Substitutions in an antibody Fv against the La protein homolog

The target is the HTH La-type RNA-binding domain of the Drosophila melanogaster La protein homolog.

Target sequence: AGGFTKQERAIIRQVEYYFGDANLNRDKFLREQIGKNEDGWVPLSVLVTFKRLASLSTDLSEIVAALNKSEEGLVEISEDKLSLRRHPERPIPE

Starting Fv, numbered sequentially along each chain: VH: QVELVQSGAEVKKPGESLKISCKGSGYTFTDDWVGWVRQAPGKGLEWMGIIFPENSNTRYSPSFQGQVTISADKSISTAYLQWSSLKASDTAMYYCATGYDNVYRYDYWGQGTLVTVSS VL: DIALTQPASVSGSPGQSITISCTGTSSDIGLLDLVSWYQQHPGKAPKLMIYDASKRPSGVSNRFSGSKSGNTASLTISGLQAEDEADYYCSSPNSVELSLVFGGGTKLTVL

Every structure and binding effect described here is computed, not measured.

Q: What do heavy Trp33 to Tyr and heavy Val103 to Pro do to the starting design?

A: The variant underperforms in silico. Tyr33 still meets target Lys51 but loses tryptophan's hydrogen bond to that backbone and its contacts with target Ala54 and Ser55. Proline, lacking an amide hydrogen, gives up valine's backbone bond to target Thr49. Either loss could matter, and the start remains the current lead.

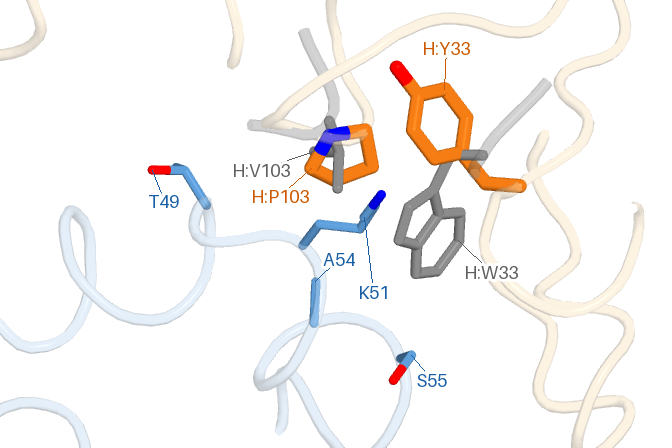
Heavy Trp33 to Tyr and Val103 to Pro, with old side chains gray, new ones orange, and target Thr49, Lys51, Ala54 and Ser55 blue. The close-ups each come from a single predicted structure, whose polar contacts are dashed; the text follows the consensus of the predictions, so the two can differ.

Q: What about heavy Trp33 to Phe with heavy Val103 to Ile?

A: This pair ranks higher and becomes the current lead. Phe33 also loses tryptophan's hydrogen bond, but Ile103 keeps the backbone bond to target Thr49 and rests against target Thr49 and Ala54. Added hydrophobic contact on an intact backbone pairing may explain the gain.

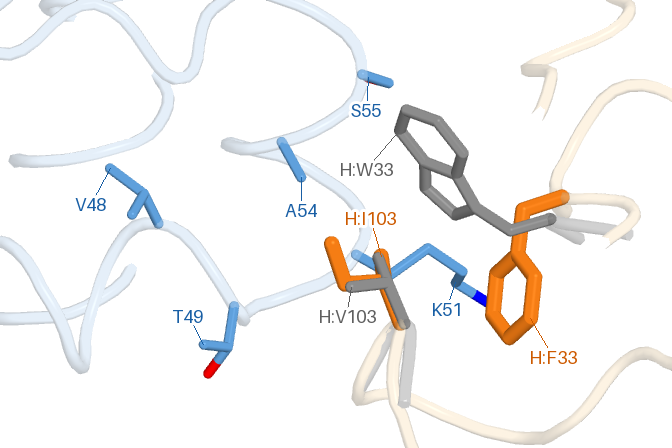
Heavy Trp33 to Phe and Val103 to Ile, near target Thr49, Lys51 and Ala54.

Q: How do heavy Phe52 to Leu and heavy Ile103 to Tyr fare?

A: They rank far lower and are dropped. Both original residues lie against target Ala54. Tyrosine may be too bulky there, or leucine too small, but the variant cannot be placed reliably on the target, so its contacts are unknown.

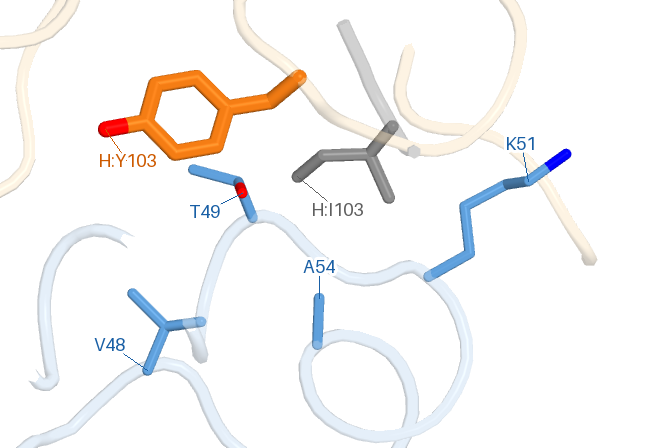
Heavy Ile103 to Tyr, near target Val48, Thr49, Lys51 and Ala54.

Q: What follows from heavy Asp32 to Glu and light Lys55 to Arg?

A: Predicted binding is about the same, so the current lead stays. Each substitution preserves its charge and its salt bridge, heavy Glu32 with target Lys51 and light Arg55 with target Glu32.

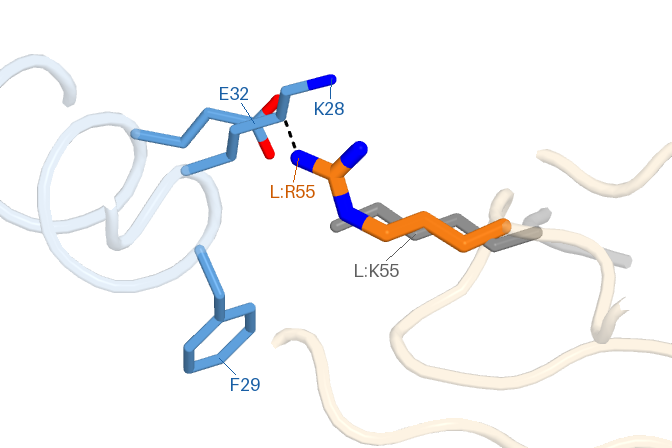
Light Lys55 to Arg, near target Lys28, Phe29 and Glu32.

Q: What happens with heavy Asn102 to Ser and heavy Ile103 to Val?

A: The variant is predicted to bind far more weakly and is set aside. Asn102 lies against target Thr49 and hydrogen-bonds to it, whereas the shorter serine only grazes it. Val103 keeps the backbone bond, which points toward Ser102, although this step does not isolate it.

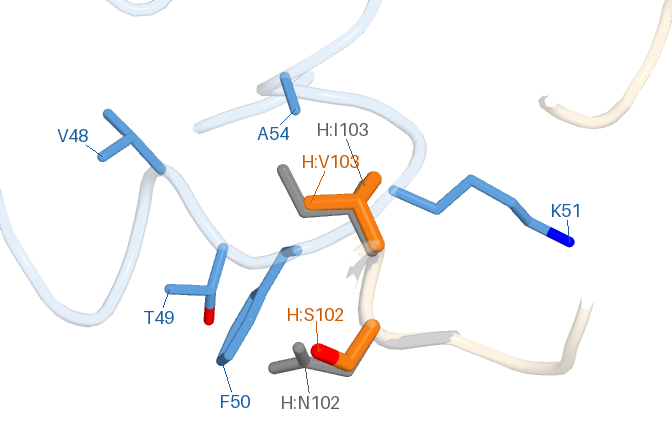
Heavy Asn102 to Ser and Ile103 to Val, near target Thr49, Lys51 and Ala54.

Q: What does heavy Glu54 to Asp do alone?

A: It ranks lower and is not kept. Neither side chain contacts the target steadily, so there is no direct explanation. The effect may be indirect: heavy Arg59 loses its hydrogen bond to target Thr58, and light Lys55 its salt bridge with target Glu32.

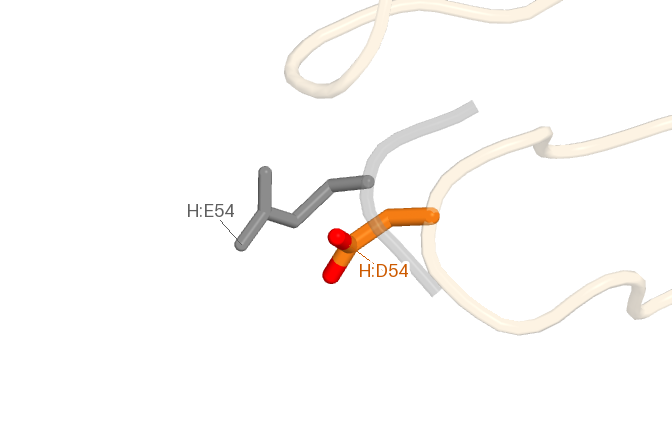
Heavy Glu54 to Asp, with no target residue close enough to draw.

Q: How do heavy Phe33 to Trp and heavy Ile103 to Pro compare with the current lead?

A: They underperform in silico and are discarded. Trp33 regains its hydrogen bond to the target Lys51 backbone, but Pro103 loses the backbone bond to target Thr49, and heavy Asn102 no longer rests there. Both proline variants share these losses, suggesting that this pairing matters.

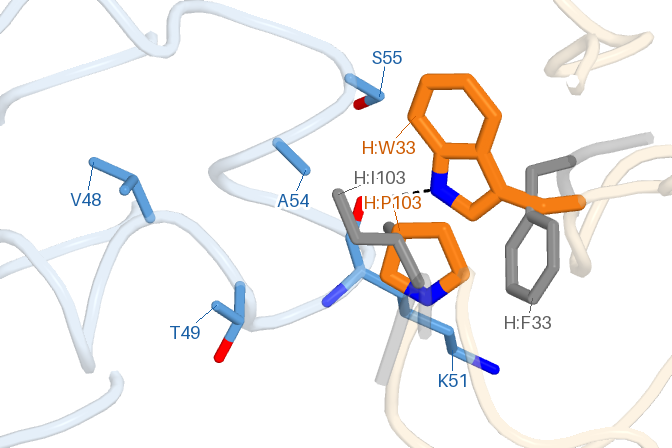
Heavy Phe33 to Trp and Ile103 to Pro, near target Thr49, Lys51, Ala54 and Ser55.

Q: What comes of heavy Asn55 to Arg with heavy Tyr100 to Asp?

A: Binding is predicted to weaken, and the current lead stands. Arg55 reaches target Gln7 and Leu56, but the bonds from heavy Asn55 and Asn57 to the target Ser55 backbone disappear, possibly a poor trade. Asp100 keeps tyrosine's backbone bond to target Lys51, though its new charge could also contribute.

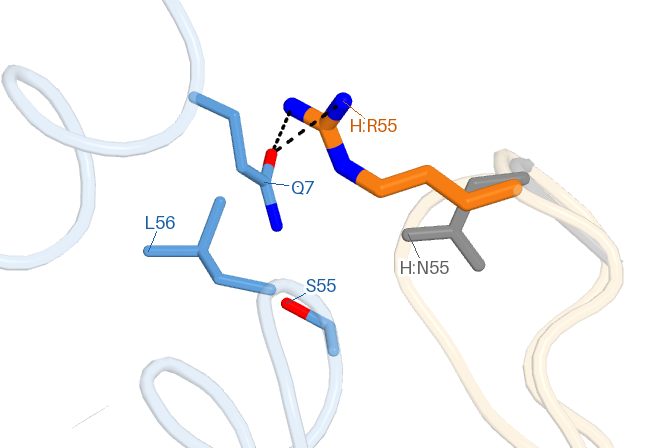
Heavy Asn55 to Arg near target Gln7, Ser55 and Leu56, with the old binder laid onto the new pose.

Q: What is the effect of heavy Ile103 to Gln and light Asp33 to Val?

A: The pair ranks far lower and is dropped. Gln103 adds a hydrogen bond to the target Val48 backbone but leaves target Ala54. Light Val33 exchanges a salt bridge with target Lys36 for contact with target Phe29. Heavy Asp101 also loses its backbone bond to target Lys51, so several causes are plausible.

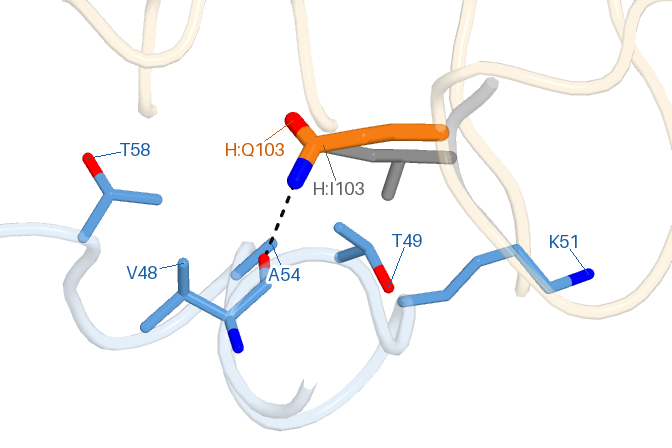
Heavy Ile103 to Gln, near target Val48, Thr49, Lys51 and Ala54.

Q: How does heavy Asp101 to Trp fare?

A: It ranks about the same and is not adopted. Both residues bond to target Lys51 backbone to backbone, which probably explains why such a different side chain is tolerated.

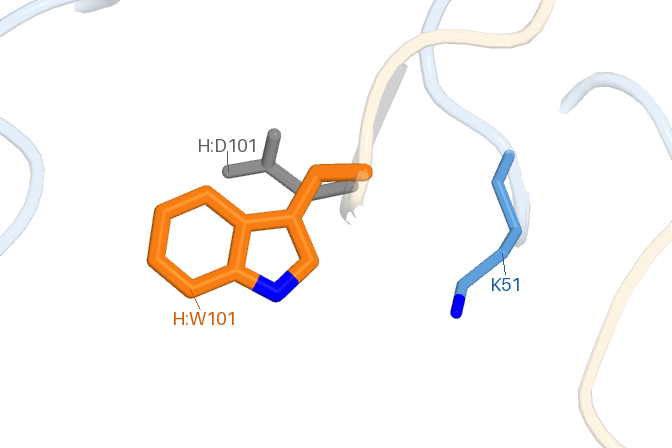
Heavy Asp101 to Trp, near target Lys51.

Q: And heavy Asp101 to Gln with light Ser95 to Tyr?

A: This variant underperforms in silico and is left behind. Gln101 keeps the backbone bond to target Lys51. Tyr95 presses against target Ser45, which serine only brushes, while light Leu98 loses target Ser45 and Val48. The large ring may be crowding its neighbor.

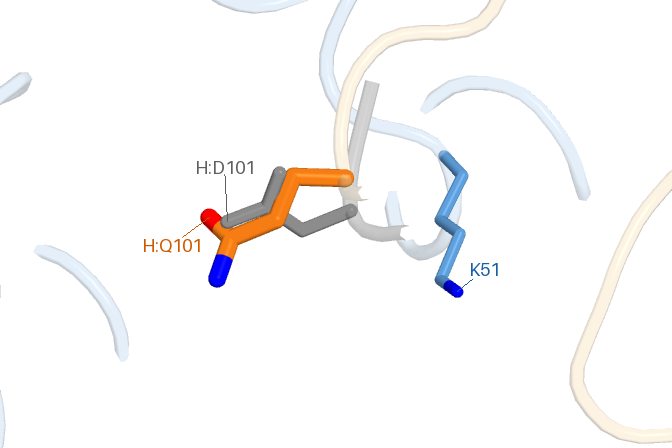
Heavy Asp101 to Gln, near target Lys51.

Q: What do heavy Asp32 to Asn and light Ser95 to Ala do?

A: The design is predicted to bind more tightly and becomes the current lead. Asn32 gives up the salt bridge with target Lys51, while the heavy Asp31 backbone gains a hydrogen bond to that lysine. Ala95, like serine, hardly reaches target Ser45. These contacts do not clearly explain the gain, and neither substitution can be credited alone.

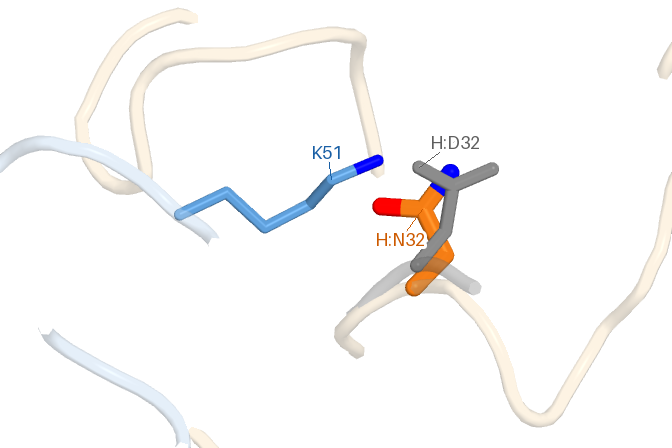
Heavy Asp32 to Asn, near target Lys51.

Q: What results from heavy Asp31 to Tyr and heavy Asn32 to Trp?

A: They rank lower and are not kept. Tyr31 retains the backbone bond to target Lys51, but Trp32 loses asparagine's faint contact there, and heavy Arg59 loses its bond to target Thr58. The extra bulk appears to buy nothing.

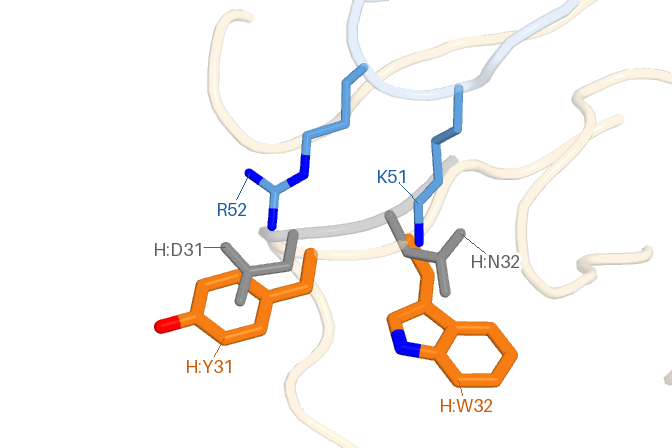
Heavy Asp31 to Tyr and Asn32 to Trp, near target Lys51 and Arg52.

Q: How about heavy Phe52 to Lys with heavy Tyr100 to Trp?

A: Weaker binding is predicted, so the current lead holds. Trp100 keeps the backbone bond to target Lys51. Lys52 hydrogen-bonds to target Ser55 but loses phenylalanine's contact with target Ala54, and heavy Asn55 and Asn57 release the target Ser55 backbone. The Phe52 ring may help position this loop.

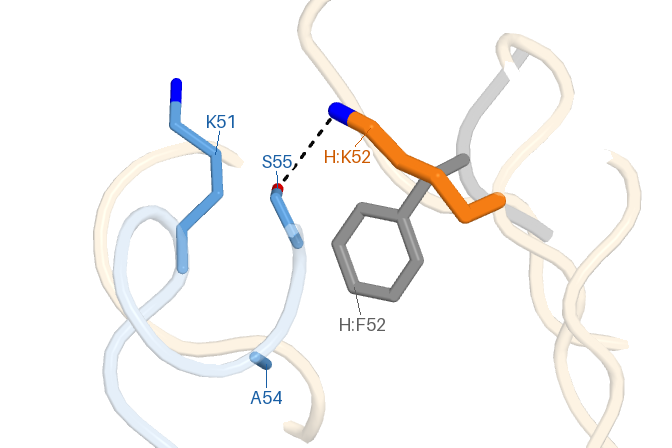
Heavy Phe52 to Lys, near target Lys51, Ala54 and Ser55.

Q: What does light Leu32 to Phe do?

A: It slightly outperforms the current lead in silico and is kept. Leucine meets target Val46, while the broader ring also covers target Ser45. Light Pro93 and heavy Asn102 gain contacts with target Thr49, but light Leu98 loses target Ser45 and Val48, perhaps limiting the benefit.

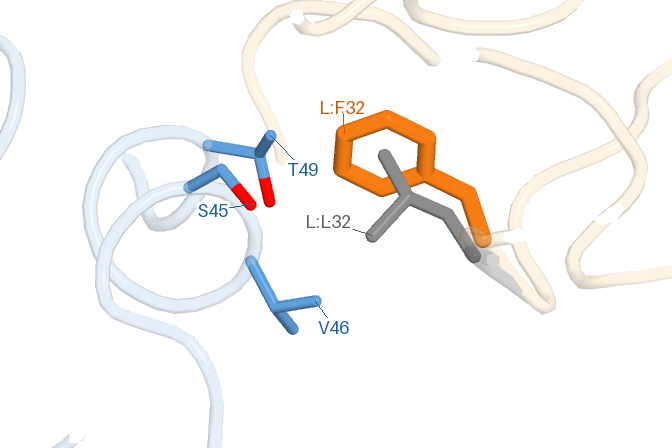
Light Leu32 to Phe, near target Ser45, Val46 and Thr49.

The best design overall ranks far higher than the start. It carries heavy Asp32 to Asn, Trp33 to Phe and Val103 to Ile, with light Leu32 to Phe and Ser95 to Ala.

Final sequence: VH: QVELVQSGAEVKKPGESLKISCKGSGYTFTDNFVGWVRQAPGKGLEWMGIIFPENSNTRYSPSFQGQVTISADKSISTAYLQWSSLKASDTAMYYCATGYDNIYRYDYWGQGTLVTVSS VL: DIALTQPASVSGSPGQSITISCTGTSSDIGLFDLVSWYQQHPGKAPKLMIYDASKRPSGVSNRFSGSKSGNTASLTISGLQAEDEADYYCSSPNAVELSLVFGGGTKLTVL

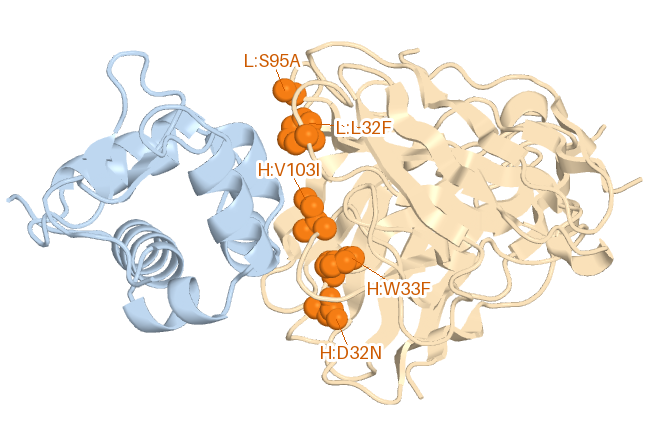
The final complex, with the target pale blue, the binder pale orange and the side chains that differ from the start as orange spheres.

The predictions favor a binder whose heavy residues 100 to 103 hold target Thr49 and Lys51 through backbone hydrogen bonds, with a polar Asn at heavy 102 and an aliphatic Ile at heavy 103. Phenyl rings suit heavy 33 against target Lys51, heavy 52 against target Ala54 and Ser55, and light 32 against target Ser45 and Val46. Favored designs also keep heavy Asn55 and Asn57 on the target Ser55 backbone and the acidic light Asp33 beside target Lys36, while a charge at heavy 32 is dispensable.

The predictions disfavor Asp at heavy 54. With less certainty, because these substitutions come in pairs, they also argue against Pro, Tyr or Gln at heavy 103, Ser at heavy 102, Leu or Lys at heavy 52, Arg at heavy 55, Val at light 33, and large rings at heavy 32 or light 95.